# Designing an antibody Fv against a phage related protein

Target, a phage related protein from Bacillales: MFIIQNIETEFYLKHNGSESLEHPYIEVACPGDAEAFSSLKHAKYAVTWYCDMFKKWRIIDVYEGKSYVKNKIFEFVLEEAM

Starting Fv, numbered sequentially along each chain: VH: EVQLQQSGAELVRAGSSVKMSCKASGYTFTYAIYNWVKQRPGQGLEWIGYIFTSNGNTKYNEKFKGKTTLTVDKSSSTAYMQLRSLTSEDSAVYFCARWELWTPEVLRDYWGQGTTLTVSS VL: DIQMTQTTSSLSASLGDRVTISCRASQDIDFFLNWYQQKPDGTVSLLIYYEDDLQSGVPSRFSGSGSGTDYSLTISNLEQEDIATYFCQQQNPEVITFGGGTKLEIK

A model of the two together, with the target as the first chain:
Amino acid sequence: MFIIQNIETEFYLKHNGSESLEHPYIEVACPGDAEAFSSLKHAKYAVTWYCDMFKKWRIIDVYEGKSYVKNKIFEFVLEEAM
Amino acid sequence: EVQLQQSGAELVRAGSSVKMSCKASGYTFTYAIYNWVKQRPGQGLEWIGYIFTSNGNTKYNEKFKGKTTLTVDKSSSTAYMQLRSLTSEDSAVYFCARWELWTPEVLRDYWGQGTTLTVSS
Amino acid sequence: DIQMTQTTSSLSASLGDRVTISCRASQDIDFFLNWYQQKPDGTVSLLIYYEDDLQSGVPSRFSGSGSGTDYSLTISNLEQEDIATYFCQQQNPEVITFGGGTKLEIK
């Protein structure tokens, strides 16, 4: 299970549920309310096309405790653990 | 059902400019991207650029920077592409495509019929 | 720029055949690969997006596969309506590129 987090705000991506809004996704404070993605592949697609490209995002693998970020050449790479 | 109607064929002189339109109807989603694609006779497809309807942000193929301006008018549901400083190399069919971004698992993609541009000397 | 190569420009097959069309990227594109169909009348439509996701309304005989730099479109049980040119497209949001196309004809 994968969720998406804004690196600066630490808020999470969630589908807004409205077809009439200009952005289909919003940011929420609680990770339990975040949109869950079934695969890393689809989470990458969401970061690429649904997230604000001027902000920085991480994909969190909730079960394995790993995170992925875009590098300077726009490839998703494993984020080093602290 | 979503339909894209592109403006009619154009015959123009080299050195001039042209502005094409792509009018969308029948949609309910407002978050979309318009892509523009060039196809010269007997050739493949070449991406020109895209524009987000939400904020007007654009990305251009480097080859078309300076040649092309993309705009969108939300009130008329119409995307526009302007080509300037026309040469015979610009003679082609130009497609618009509306990519509606609902969820990663549900994508909707619609193409216009194409606009034929002929540039004369 | 990311170059997309479809080495087979033209392909002939019989009705009912299984056909595979290949596409190679000049660098890893991480599944950001679409397949488009252009009918002889010029009409273009999306078949498969993001490597293997089938577009709504597209017959299940179409499928996508691949990873890294190597991707394929497979058409099983070929039908007369499948006469078209097939283009792959990589979708890096900074630069989008098409392959040169593969024209499919039925014997």

All structures and effects described here are computed predictions, untested by experiment.

## 1. Light Y50K

Q: Light Tyr50 hydrogen-bonds to target Lys41 and lies against Lys41, His42 and Tyr45. What does Y50K do?

A: Predicted affinity holds steady, so the starting Fv remains the working design. Lysine keeps a backbone bond to Lys41, still touches Tyr45 and hydrogen-bonds to His42, apparently replacing the ring adequately.

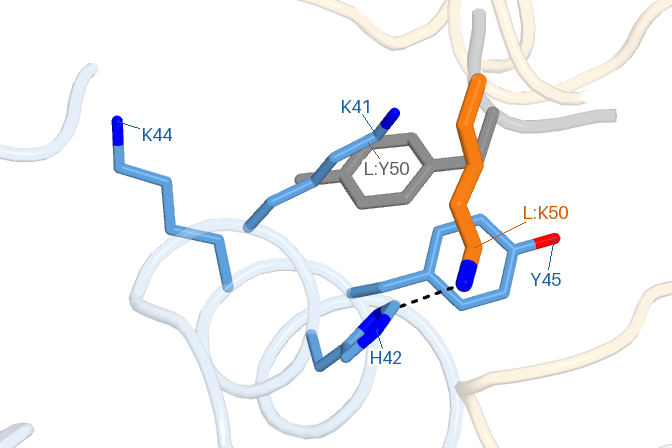
Light Y50K near target Lys41, His42 and Tyr45, with the old side chain gray, the new orange and target residues blue. Throughout, dashed lines are the polar contacts of just the one model drawn; the text follows the consensus of the predictions, so the two can differ.

## 2. Light E51A

Q: Light Glu51 forms a salt bridge with target Lys41. How does E51A fare?

A: Predicted affinity barely moves, and the swap is dropped. Alanine makes no lasting contact, but light Asp52 also pairs with Lys41, perhaps making the lost bridge redundant.

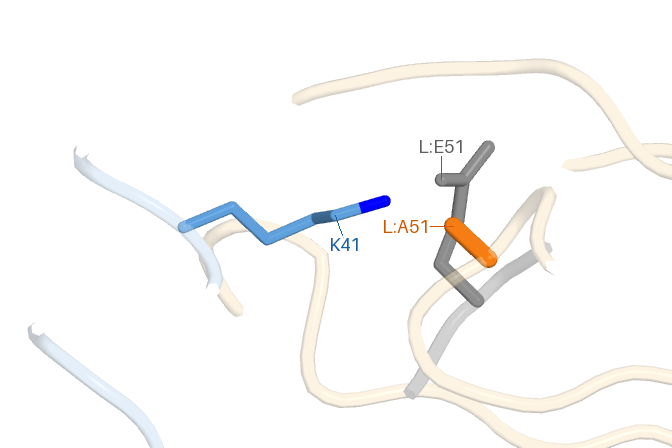
Light E51A beside target Lys41.

## 3. Heavy Y50I+L101V+P104L

Q: Heavy Tyr50 touches target Trp49, heavy Leu101 touches target Tyr50, and heavy Pro104 nestles among target Phe37, His42, Tyr45, Ala46 and Tyr50. What follows Y50I+L101V+P104L?

A: Predicted affinity decreases, and the mutant is discarded. Ile50 and Val101 keep their partners, while Leu104 leaves His42, Tyr45 and Ala46 for His15, Pro24 and Glu35. Heavy Thr103 loses its backbone bond to target Tyr50. Proline's rigidity may help shape CDR-H3, though no swap is isolated.

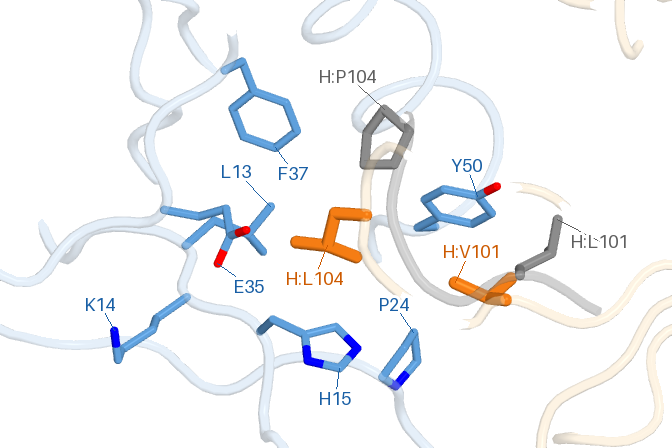
Heavy P104L+L101V near target His15, Phe37 and Tyr50, with the old binder overlaid on the new pose.

## 4. Light Q91D

Q: Light Gln91 rests against target Trp49. What does the shorter, acidic side chain of Q91D bring?

A: Predicted affinity increases, and this becomes the working design. Asp91 keeps the contact and adds a backbone hydrogen bond to Trp49. The shorter residue probably lets the loop settle closer to the indole.

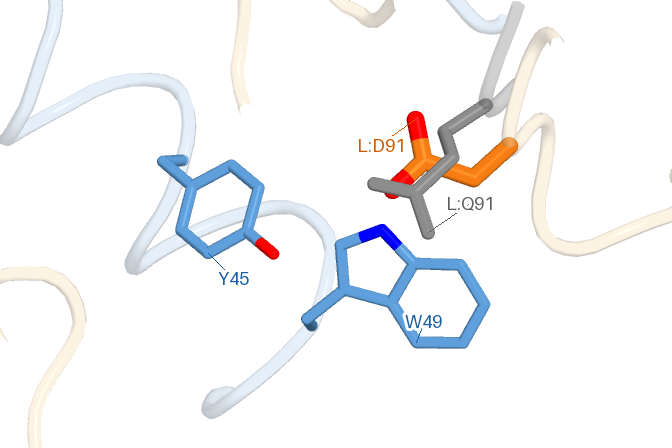
Light Q91D with target Tyr45 and Trp49.

## 5. Heavy I33K + light I29W

Q: Heavy Ile33 contacts target Trp49, and light Ile29 contacts target Phe74. What happens with heavy I33K + light I29W?

A: Predicted affinity decreases sharply, and both swaps are dropped. No reliable binding arrangement emerges, so new contacts are unknown. A buried charge beside Trp49 or crowding by the added tryptophan could be responsible.

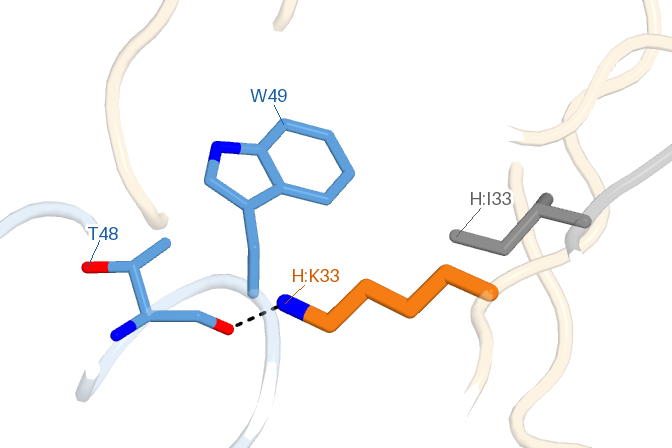
Heavy I33K near target Thr48 and Trp49.

## 6. Heavy F29Y

Q: Heavy Phe29 leans on target Glu19. Does the hydroxyl added by F29Y matter?

A: Predicted affinity is essentially unchanged, and the working design stands. Tyr29 finds no stable partner, suggesting the Glu19 contact contributes little.

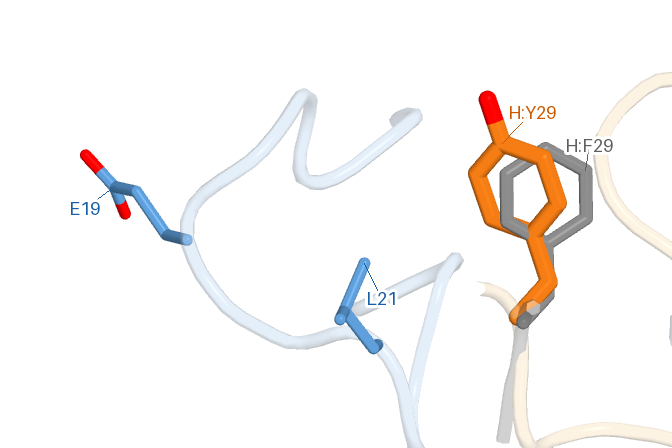
Heavy F29Y near target Glu19 and Leu21.

## 7. Light Q27E

Q: Light Gln27 only grazes target Phe74. What does Q27E change?

A: The mutant matches the working design in predicted affinity and is set aside. Glu27 makes no persistent contact, so its charge probably sits in solvent.

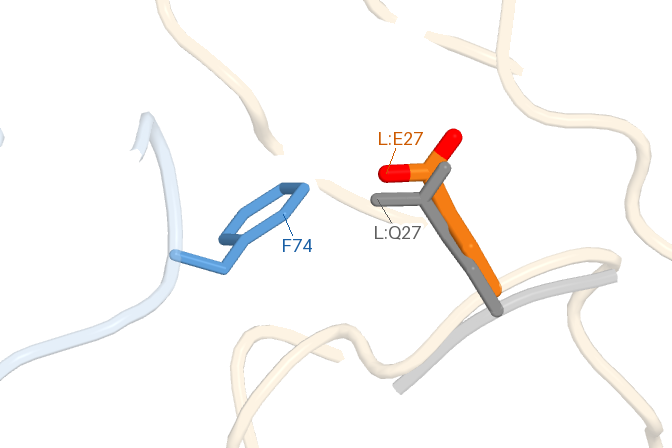
Light Q27E near target Phe74.

## 8. Heavy F29Y+F52V+E105V

Q: Heavy Phe29 touches target Glu19, heavy Phe52 touches target Met53, and heavy Glu105 skims target Phe37 and His42. How does F29Y+F52V+E105V compare?

A: Predicted affinity increases, and all three swaps are kept. Val105 sits against Phe37 and His42, while Tyr29 merely brushes Ser20 and Val52 brushes Met53. Heavy Tyr50 now reaches Met53, and heavy Leu101 reaches Trp49. A nonpolar side chain plausibly suits Phe37 better than a carboxylate. F29Y alone was neutral, but neither valine is tested separately.

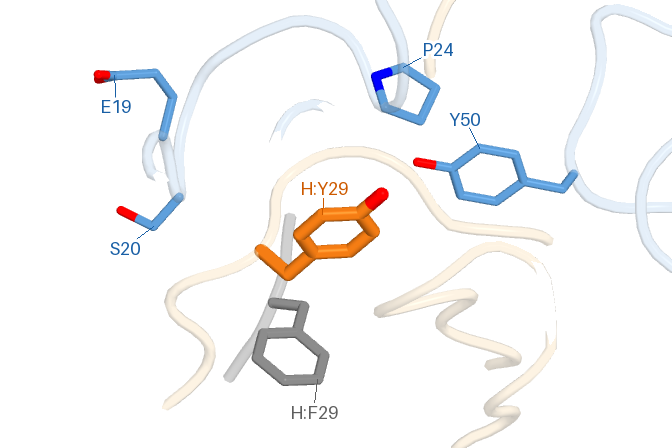
Heavy F29Y with target Glu19, Ser20, Pro24 and Tyr50.

## 9. Heavy Y50I + light E51K

Q: Heavy Tyr50 spans target Trp49 and Met53, while light Glu51 pairs with target Lys41. What comes of heavy Y50I + light E51K?

A: Predicted affinity decreases, so neither is kept. Ile50 retains only Met53, and Lys51 hardly reaches Lys41. Since removing the salt bridge was harmless earlier, repulsion between the lysines or loss of the tyrosine ring is a likelier cause.

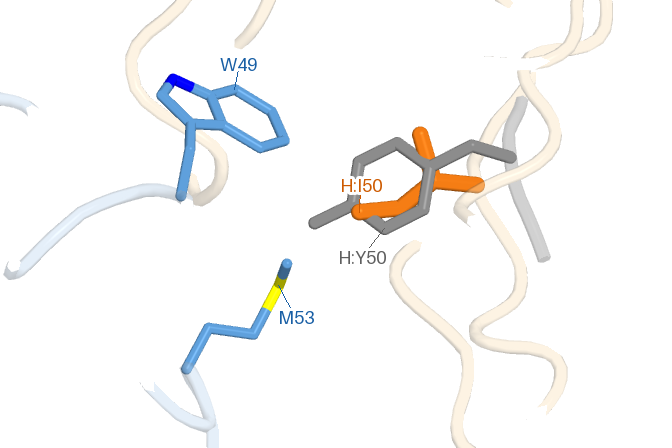
Heavy Y50I with target Trp49 and Met53.

## 10. Heavy W99F + light Y49P+Y50W

Q: Heavy Trp99 contacts target Trp49, light Tyr49 contacts target Tyr45, and light Tyr50 covers target Lys41, His42 and Tyr45. What is the effect of heavy W99F + light Y49P+Y50W?

A: A large decrease in predicted affinity rules this mutant out. The binder shifts: Phe99 moves to Tyr45, Pro49 loses touch, and light Trp50 hydrogen-bonds to Tyr45 but no longer lies along Lys41. Proline may distort the framework before CDR-L2, though any of the swaps could contribute.

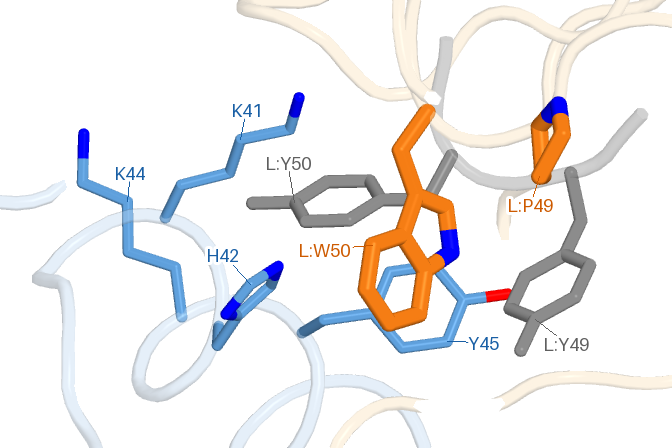
Light Y49P+Y50W near target Lys41, His42, Lys44 and Tyr45.

## 11. Heavy T28D

Q: Heavy Thr28 lightly touches target Ser20 and Leu21. How does T28D perform?

A: Predicted affinity stays level, and threonine remains. Asp28 only grazes Leu21, probably too peripheral a contact to matter.

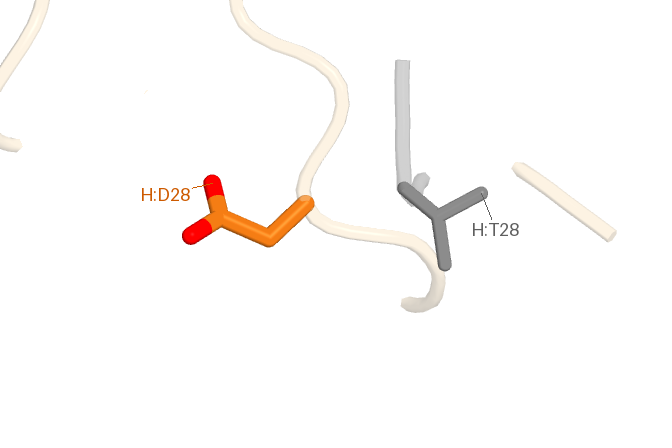
Heavy T28D, with the old binder overlaid on the new pose and no target residue near enough to draw.

## 12. Light D30Y

Q: Light Asp30 makes a salt bridge with target Lys44. What does D30Y do?

A: There is no appreciable change in predicted affinity, and the swap is left out. Tyr30 lies against target Phe74 and Glu75, which may offset the lost bridge.

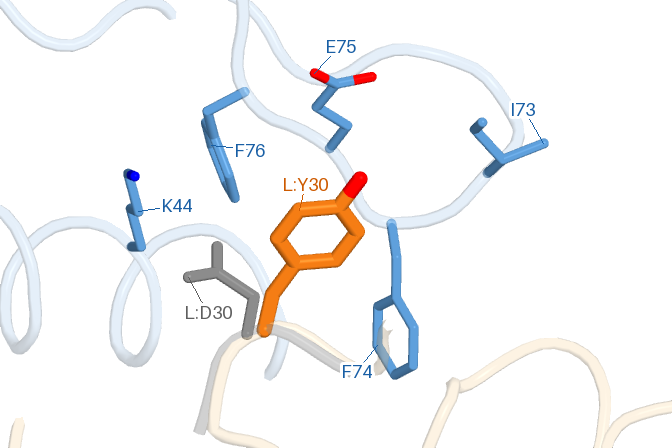
Light D30Y with target Lys44, Phe74 and Glu75.

## 13. Heavy Y29F + light F32Y

Q: Heavy Tyr29 brushes target Ser20, and light Phe32 rests on target Lys44, Tyr45 and Thr48. What results from heavy Y29F + light F32Y?

A: Predicted affinity is about the same, so the working design stays. Phe29 returns to Glu19. Tyr32 hydrogen-bonds to Thr48 and the Lys44 backbone but stops packing against Lys44 and Tyr45, possibly an even trade.

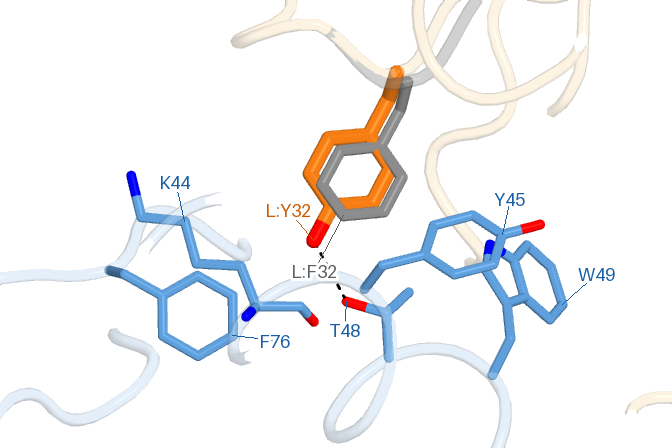
Light F32Y with target Lys44, Tyr45 and Thr48.

## 14. Light E51Q+I96L

Q: Light Glu51 pairs with target Lys41, and light Ile96 just reaches target Trp49. How does E51Q+I96L fare?

A: Predicted affinity increases, and both swaps join the working design. Gln51 hydrogen-bonds to Lys41 and lies along it, while Leu96 settles against Trp49. Leucine's different branching may fit the indole better, but the gain belongs to the pair.

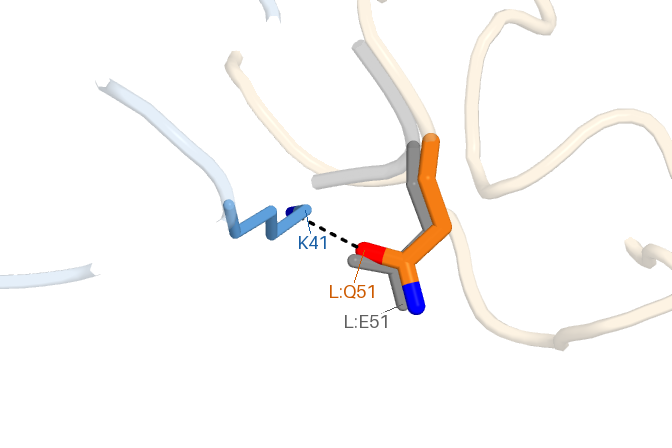
Light E51Q beside target Lys41.

## 15. Heavy N57V + light Y49A

Q: Heavy Asn57 contacts target Phe54, and light Tyr49 contacts target Tyr45. What happens with heavy N57V + light Y49A?

A: Predicted affinity decreases, and the mutant is rejected. Val57 still touches Phe54, but heavy Lys59 no longer does. Ala49 loses Tyr45, and neighboring light Tyr50 loses His42. The ring of Tyr49 may brace CDR-L2, although neither swap is isolated.

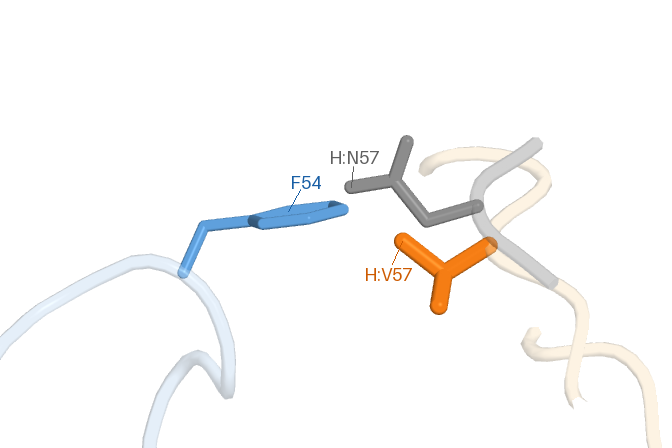
Heavy N57V beside target Phe54.

## What the target wants

The best design is mutant 14, with far higher predicted affinity than the start. It carries heavy F29Y+F52V+E105V and light E51Q+Q91D+I96L.

Final sequence: VH: EVQLQQSGAELVRAGSSVKMSCKASGYTYTYAIYNWVKQRPGQGLEWIGYIVTSNGNTKYNEKFKGKTTLTVDKSSSTAYMQLRSLTSEDSAVYFCARWELWTPVVLRDYWGQGTTLTVSS VL: DIQMTQTTSSLSASLGDRVTISCRASQDIDFFLNWYQQKPDGTVSLLIYYQDDLQSGVPSRFSGSGSGTDYSLTISNLEQEDIATYFCQQDNPEVLTFGGGTKLEIK

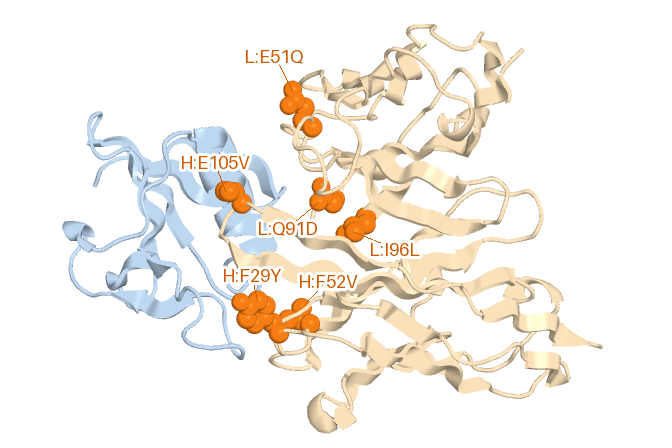
The final complex, with the target pale blue, the binder pale orange and side chains changed from the start as orange spheres.

The predictions favor enclosing target Trp49 with nonpolar and aromatic side chains at heavy Ile33, Tyr50, Trp99 and Leu101 and light Pro93 and Leu96, with light Asp91 supplying hydrogen bonds. Compact, nonpolar heavy Pro104 and Val105 suit the patch around target Phe37. Along the target helix, light Phe32 and Tyr49 provide rings against Tyr45, while polar light Gln51 and acidic Asp52 meet Lys41.

Heavy positions 28 and 29 and light positions 27 and 30 tolerate the swaps tried, and the salt bridges from light 30 and 51 appear dispensable. The predictions discourage lysine at heavy 33 or light 51, extra bulk at light 29, replacing heavy Pro104, and shrinking heavy Tyr50, heavy Trp99 or light Tyr49. Each of these cautions rests on mutants with several swaps.